# Side-chain swaps in an antibody against a bacterial MacB-like domain

The starting design is an antibody Fv that sits against a largely helical patch of a bacterial MacB-like periplasmic core domain-containing protein.

Starting design: VH: EVQLQQSGPELVKPGASVKVSCKASGYTFTDYDTYWVKQSHGKSLEWIGYIEPDNGDTSYNQKFKGKATLTVDKSSSTAFMHLNSLTSEDSAVYYCARSNPGDKNTLAYWGQGTSVTVSS VL: DIVLTQSPASLAVSLGQRATISCKASQSVSYDKFSFLNWYQQKPGQPPKLLIYAASTLASAIPARFSGSGSGTDFTLNIHPVQEEDAATYYCQQTFYLPSTFGGGTKLEIK

Target: MIGTAFISNLYRRIYPEKLSKETAQAEMSPVILCGRMSVPGEIDAQFNEAYNNERLPECLKIPGYIRNRRFEAVRGEPKYTTVHEMESVDVWKSEGWDNWRTMVTPVWNSLIRGQMVHAEGSPAVFRRIFPA

Predicted complex (target, then binder):
Amino acid sequence: MIGTAFISNLYRRIYPEKLSKETAQAEMSPVILCGRMSVPGEIDAQFNEAYNNERLPECLKIPGYIRNRRFEAVRGEPKYTTVHEMESVDVWKSEGWDNWRTMVTPVWNSLIRGQMVHAEGSPAVFRRIFPA
Amino acid sequence: EVQLQQSGPELVKPGASVKVSCKASGYTFTDYDTYWVKQSHGKSLEWIGYIEPDNGDTSYNQKFKGKATLTVDKSSSTAFMHLNSLTSEDSAVYYCARSNPGDKNTLAYWGQGTSVTVSS
Amino acid sequence: DIVLTQSPASLAVSLGQRATISCKASQSVSYDKFSFLNWYQQKPGQPPKLLIYAASTLASAIPARFSGSGSGTDFTLNIHPVQEEDAATYYCQQTFYLPSTFGGGTKLEIK
Repeated sequence: MIGTAFISNLYRRIYPEKLSKETAQAEMSPVILCGRMSVPGEIDAQFNEAYNNERLPECLKIPGYIRNRRFEAVRGEPKYTTVHEMESVDVWKSEGWDNWRTMVTPVWNSLIRGQMVHAEGSPAVFRRIFPA
Repeated sequence: EVQLQQSGPELVKPGASVKVSCKASGYTFTDYDTYWVKQSHGKSLEWIGYIEPDNGDTSYNQKFKGKATLTVDKSSSTAFMHLNSLTSEDSAVYYCARSNPGDKNTLAYWGQGTSVTVSS
Repeated sequence: DIVLTQSPASLAVSLGQRATISCKASQSVSYDKFSFLNWYQQKPGQPPKLLIYAASTLASAIPARFSGSGSGTDFTLNIHPVQEEDAATYYCQQTFYLPSTFGGGTKLEIK
């Protein structure tokens, strides 16, 4: 059986534009959720604008949610990765996360959501196992 | 050929419930949201909500929250709308619809409609 | 909720002439170059039929005598030349905000 090759990707942070000193020095949170996606090129600018300004700020209102960062692939695919940092796995199972996931906002709902494609295995939730 | 086949007319008494079905064919059911629209006699169209068949996620017009419940059966490619606690104001033709590819809420394909009549 | 006001409520147009139907939104339903305004035709006993989406894009299999224009809050459906089969009620729909909303309709008669 031909198995799946191991792939390494190289990503550049695109959001937030500047990190606070606190964030730059913080350990990765105990739990992360990674969303990996692409959009058609003709709505690329609108996707980034809506994600950064319409969607991601609302995540910060979720109890137990810590911070998020977005990345663009320098090498590899899909083009975009979002890392959501959480205090525990209970956050992504929470009512707050579900409300955010299904939240309807104008640009996201009308233009982006119908054309965005998640990579296989996205989203994925990880628990930090090292350092413990 | 894309087709949405709805269940037949319903005549029911106030306080009853009804479940309208919408059988999809001619496309991959889980690739498209199913929308529901109400048209009262001689009046305009009211958007009820939609359901994403792949994961069961729904969005409702607040006006219909608590009144309508949207579900799907993926194995039969069928969407359902359950209306509870019916009153005469719920008497209408109800449509299911499917979106254009990549263009949510633009209703390119429509079922034939299901007449629901609530009589006292 | 976004209110869509259609005018006129009804009109009668001679065969071969132009019918012009207006749809005005209570606030903009456009973003950047995109307008989220659709037009439907409905004949008695039938479901609505999509004519125009994204303000000006003709739906599949719709004759070129139908055209849409406008942006922001003001949109227009034109039918030229009007034919007998165009007798119907026409609805606009905005899809930018949820809940999506429809106009009150415009009934077109052929005189």

Numbering is sequential along each chain. Antibody residues are marked VH or VL, and unmarked residues belong to the target.

VL rests mostly aromatic side chains on Ile43, Gln46 and the helix from Pro106 to Leu111. On the other side, VH Glu52 and VH Asp57 form salt bridges with Arg113 and Arg101.

Nothing here is measured in a lab: structures are predicted, and each effect is judged from a model's rating of the interface. Every round is built on and compared with the template, the best design so far.

## Round 1: VL p.Phe34Thr

Q: VL Phe34, in CDR-L1, packs against Ile43, Gln46 and Leu111. How does threonine fare there?

A: Predicted binding is far weaker, with no reliable pose. The small, polar side chain probably cannot cover this largely hydrophobic patch.

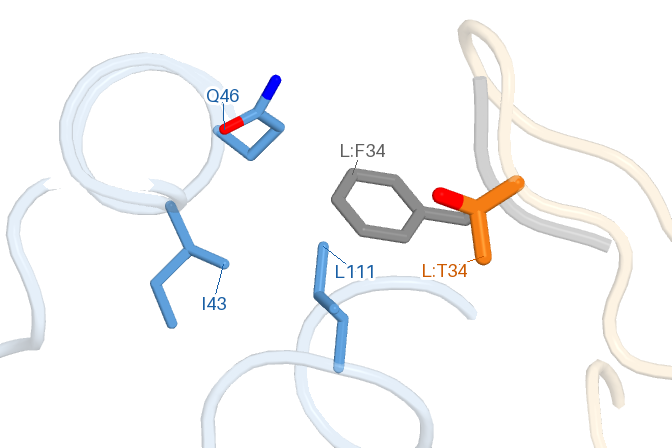
VL p.Phe34Thr laid onto the template's pose by Ile43, Gln46 and Leu111, with the old side chain gray, the new one orange and target residues blue. Each close-up shows one of several predicted models, with close polar atoms joined by dashes; the description keeps to bonds found in a majority of the models.

## Round 2: VL p.Phe36Tyr and VL p.Leu98Pro

Q: VL Phe36 rests on Ser110 and Leu111, and VL Leu98 on Val104 and Asn109. What do these swaps do together?

A: The pair scores far below the template, and its placement is uncertain. The added hydroxyl may fit poorly, or proline may distort CDR-L3; the effects cannot be separated.

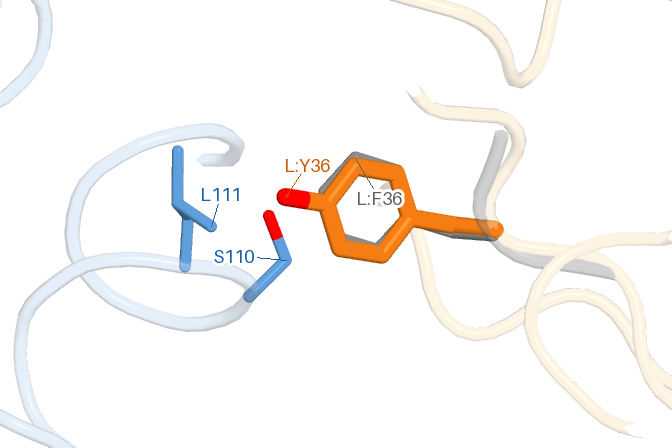
VL p.Phe36Tyr overlaid on the template's pose, with Ser110 and Leu111.

## Round 3: VH p.Asp57Glu and VL p.Tyr31Lys

Q: VH Asp57 pairs with Arg101, while VL Tyr31 contacts Gln46 and Val107 and hydrogen-bonds to Glu49. What follows from a longer acid and a lysine?

A: The variant is expected to be a far weaker binder and has no trustworthy pose. Lost ring packing or a displaced salt bridge could be responsible.

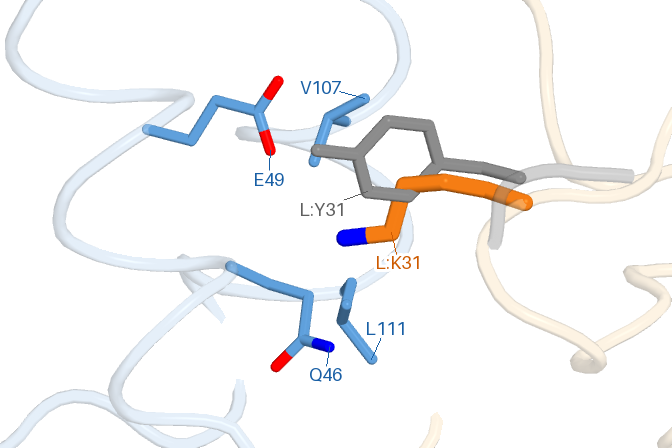
VL p.Tyr31Lys overlaid on the template's pose, with Gln46, Glu49, Val107 and Leu111.

## Round 4: VL p.Leu37Met

Q: VL Leu37, in CDR-L1, has no steady target contact. Does methionine matter?

A: Predicted binding is about the same, so the template stands. Methionine also stays off the target and probably fills a similar space.

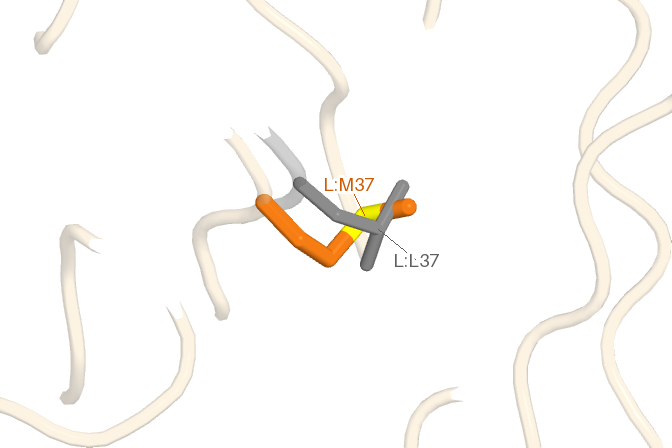
VL p.Leu37Met, with no target residue near enough to draw.

## Round 5: VH p.Tyr50Asp

Q: VH Tyr50, in CDR-H2, only grazes Asn109 and Arg113. How does an acid do here?

A: It is predicted to impair binding severely, leaving no dependable pose. Although aspartate could attract arginine, the ring may be needed to support the surrounding loops.

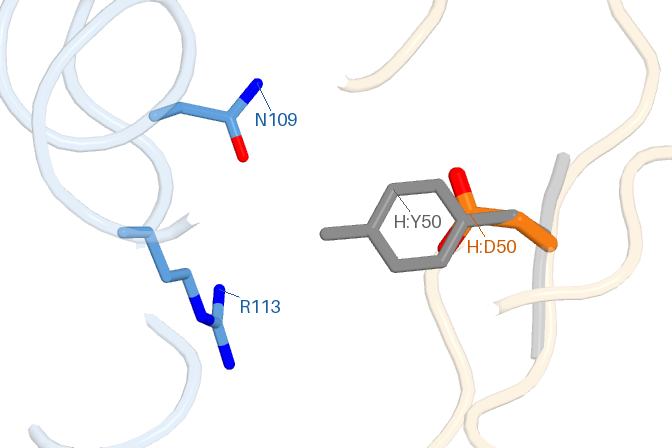
VH p.Tyr50Asp overlaid on the template's pose, with Asn109 and Arg113.

## Round 6: VH p.Ser59Trp and VL p.Ser35Lys

Q: VH Ser59 brushes Val104, and VL Ser35 makes no lasting target contact. What happens when both grow?

A: Predicted binding is stronger, and both swaps enter the template. VH Trp59 packs against Val104, while VL Lys35 stays clear of the target. Added hydrophobic contact is a plausible cause, but neither swap is tested alone.

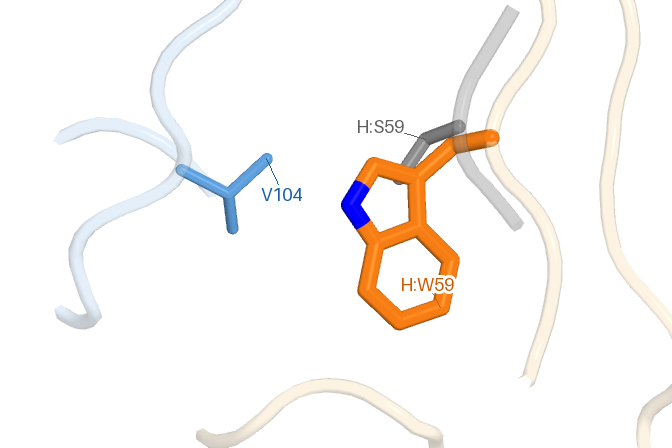
VH p.Ser59Trp beside Val104.

## Round 7: VL p.Asp32Leu

Q: VL Asp32 hydrogen-bonds to Gln46 but lies near the like-charged Glu49. What does leucine bring?

A: This variant scores far below the template and finds no convincing pose. Leucine removes the repulsion but cannot make the hydrogen bond, which likely matters more.

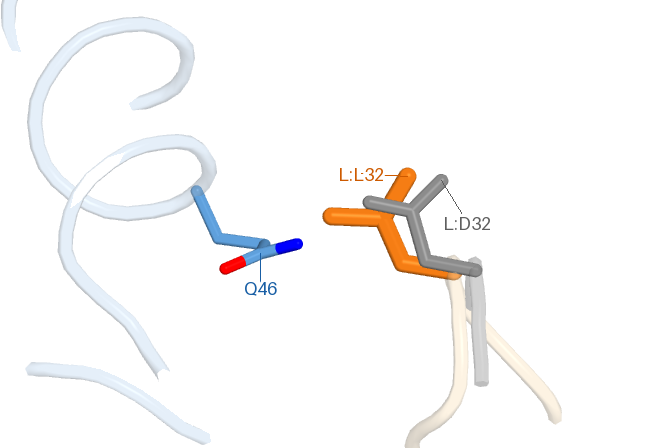
VL p.Asp32Leu overlaid on the template's pose, with Gln46.

## Round 8: VL p.Phe36Thr

Q: VL Phe36 lies against Ser110 and Leu111. What is the effect of threonine alone?

A: Predicted binding is much weaker, and the pose is unresolved. Threonine is probably too short to reach across the helix as the ring does.

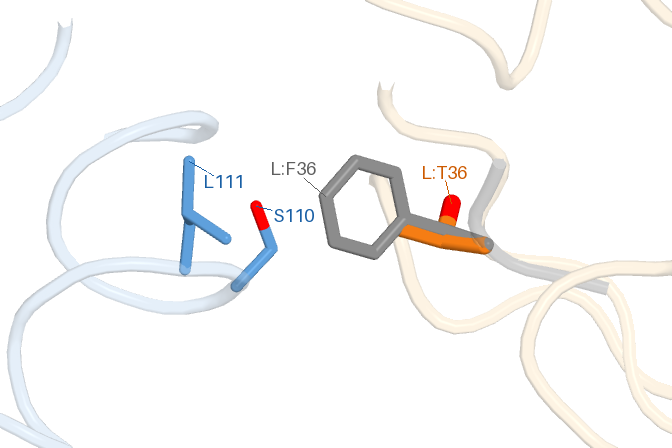
VL p.Phe36Thr overlaid on the template's pose, with Ser110 and Leu111.

## Round 9: VL p.Phe96Leu

Q: VL Phe96, in CDR-L3, covers Pro106 and Val107. How does leucine compare?

A: It scores level with the template and is not kept. Leucine retains that packing, and the backbones of VL Thr95 and VL Leu96 hydrogen-bond to Ser110. However, VH Asp33 and VH Tyr50 lose bonds to Arg113, and VH Lys104 leaves Gly114. Gains and losses may cancel.

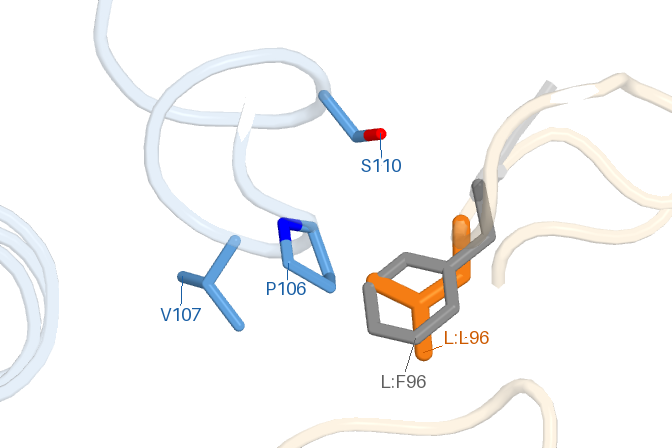
VL p.Phe96Leu with Pro106, Val107 and Ser110.

## Round 10: VL p.Phe34Leu

Q: VL Phe34 contacts Ile43, Gln46 and Leu111. What does leucine do at this position?

A: A far weaker binder is expected, with no settled pose. Taken with the threonine result, this suggests the patch needs a broad ring and not just hydrophobicity.

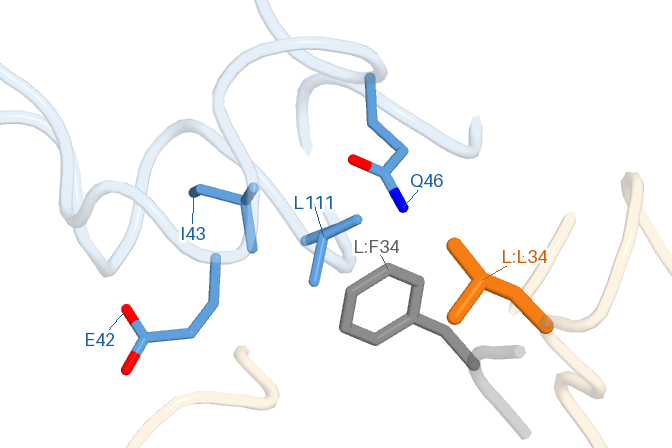
VL p.Phe34Leu with Glu42, Ile43, Gln46 and Leu111.

## Round 11: VH p.Lys104Val and VL p.Tyr31Gln

Q: VH Lys104 packs against Gly114 and the like-charged Arg113. VL Tyr31 touches Gln46, Val107 and Glu49. How do valine and glutamine fare?

A: Together they are predicted to impair binding greatly. VH Val104 keeps only Arg113, and VL Gln31 only Val107. VH Tyr35 gains a hydrogen bond to Arg113 and VH Asp57 meets Thr102, but these apparently do not offset the losses. Either swap could be responsible.

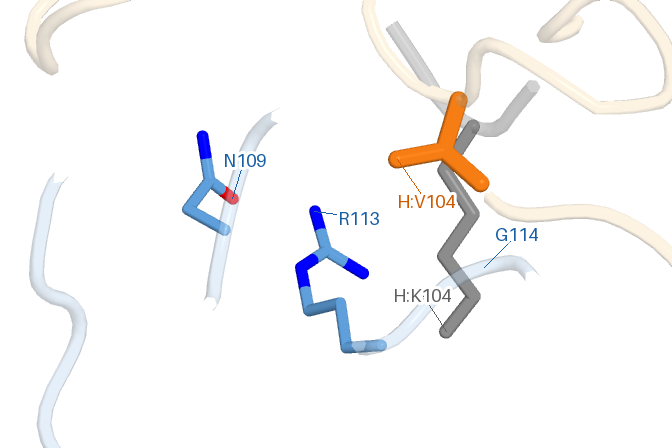
VH p.Lys104Val with Asn109, Arg113 and Gly114.

## Round 12: VH p.Glu52Asp and VL p.Phe36Ser

Q: VH Glu52 forms a salt bridge with Arg113, and VL Phe36 covers Ser110 and Leu111. What if both shrink?

A: The design scores far below the template, with no credible placement. Round 8 suggests that losing the ring could be enough, so the shorter acid's effect remains unknown.

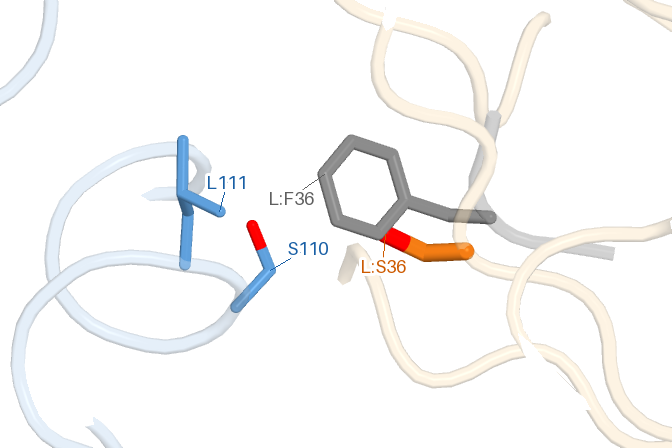
VL p.Phe36Ser with Ser110 and Leu111.

## Round 13: VH p.Gly102Tyr and VL p.Tyr97Glu

Q: VH Gly102, in CDR-H3, skims Gly114 and Gln115, while VL Tyr97 rests on Pro106. What comes of adding one ring and removing another?

A: Predicted binding is weaker. VH Tyr102 packs against Gln115, VL Glu97 still meets Pro106, and VH Asn105 and the VL Phe96 backbone gain hydrogen bonds to Asn109. Yet VH Tyr50 and VH Glu52 lose their bonds to Arg113, which may explain the decline, whichever swap causes it.

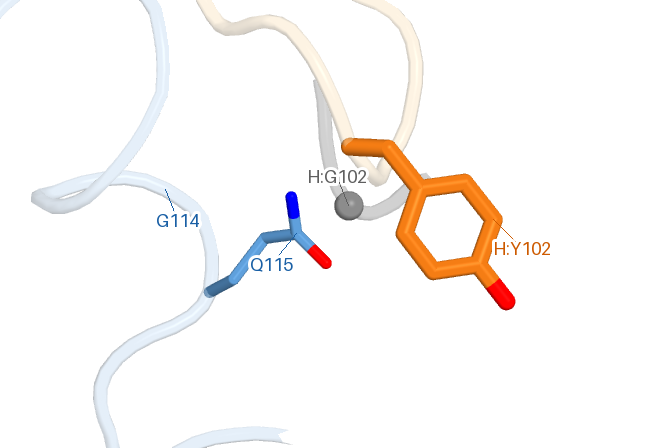
VH p.Gly102Tyr with Gly114 and Gln115.

## Round 14: VL p.Asp32Glu

Q: VL Asp32 bonds to Gln46, close to Glu49. What does one more methylene do?

A: It is predicted to improve binding greatly, and the swap joins the template. VL Glu32 keeps the hydrogen bond, packs against Gln46 and no longer crowds Glu49. VL Tyr31 loses its Glu49 bond and VL Phe34 leaves Gln46, but VH Tyr35 bonds to Arg113, VH Asp57 packs against Arg101, and the VH Thr58 backbone bonds to that arginine. The extra reach probably eases repulsion while preserving the bond that leucine cannot make.

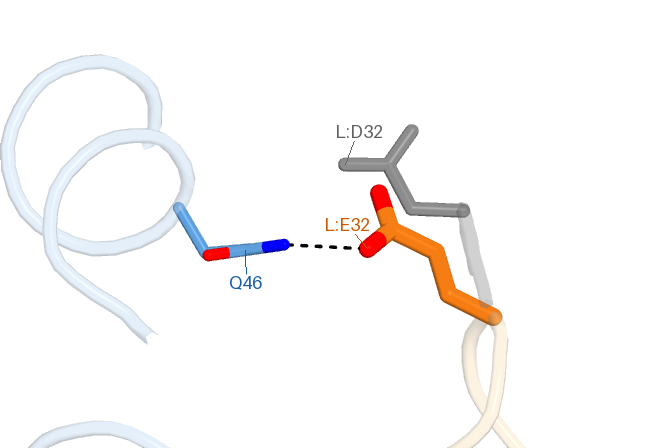
VL p.Asp32Glu beside Gln46.

## Round 15: VH p.Leu107Met

Q: VH Leu107, in CDR-H3, has no persistent target contact. What does methionine change?

A: The variant scores above the template and replaces it. Methionine also stays off the target, so contacts do not explain the gain.

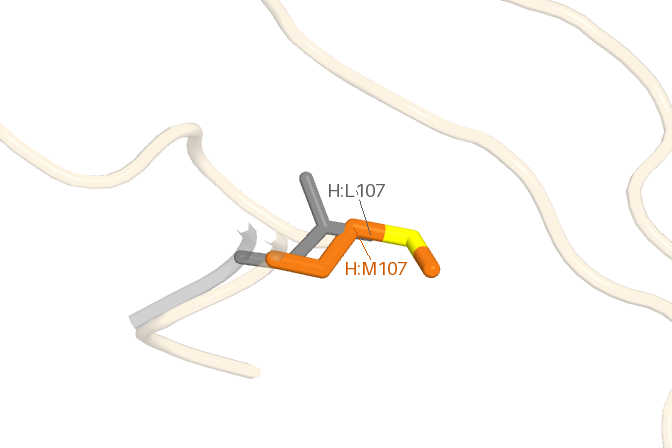
VH p.Leu107Met, with no target residue near enough to draw.

## Round 16: VH p.Thr58Val

Q: The backbone of VH Thr58 hydrogen-bonds to Arg101. How does the similarly shaped valine do?

A: Predicted binding is far weaker, and the swap is dropped. The bond disappears, and VH Val58 merely grazes Thr102. Threonine's hydroxyl may help hold the backbone in position.

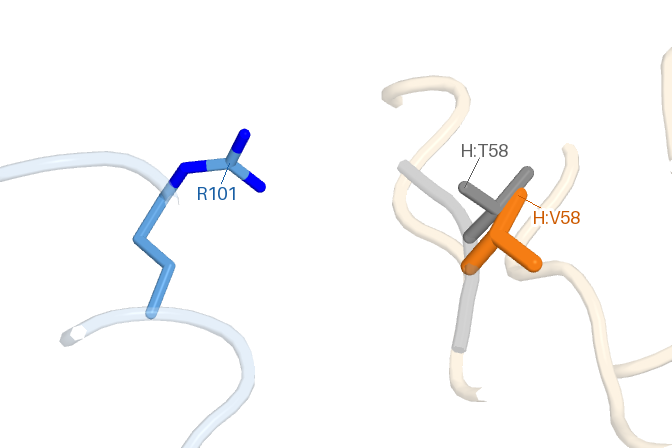
VH p.Thr58Val with Arg101.

## The final design

The best design is that of round 15, carrying VH p.Ser59Trp, VH p.Leu107Met, VL p.Asp32Glu and VL p.Ser35Lys. It scores far above the start, and its interface is confidently predicted.

Final design: VH: EVQLQQSGPELVKPGASVKVSCKASGYTFTDYDTYWVKQSHGKSLEWIGYIEPDNGDTWYNQKFKGKATLTVDKSSSTAFMHLNSLTSEDSAVYYCARSNPGDKNTMAYWGQGTSVTVSS VL: DIVLTQSPASLAVSLGQRATISCKASQSVSYEKFKFLNWYQQKPGQPPKLLIYAASTLASAIPARFSGSGSGTDFTLNIHPVQEEDAATYYCQQTFYLPSTFGGGTKLEIK

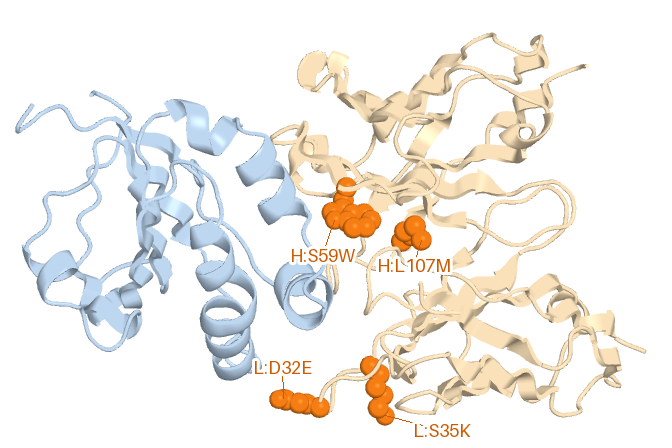
The whole final complex, with the target pale blue, the antibody pale orange and side chains that differ from the start as orange spheres.

## What this target wants from a binder

The predictions favor phenylalanine at VL 34 and VL 36, covering Ile43, Ser110 and Leu111. They also favor keeping VL Tyr31 over Gln46 and Val107, though it is only swapped in pairs. VL 96 accepts phenylalanine or leucine against Pro106 and Val107, and Gln46 is best met by glutamate at VL 32.

In the final model, Arg113 is held by the acids VH Asp33 and VH Glu52 and by hydrogen bonds from VH Tyr35, VH Tyr50 and VH Asn105. VH Asp57 and VH Thr58 meet Arg101, VH Trp59 now lies on Thr102, and VH Lys104 contacts Gly114 and Met116. Methionine is favored at VH 107 despite making no steady contact.

The predictions argue against shrinking the CDR-L1 rings, replacing VH Tyr50 with aspartate, or putting a nonpolar side chain at VL 32 or VH 58.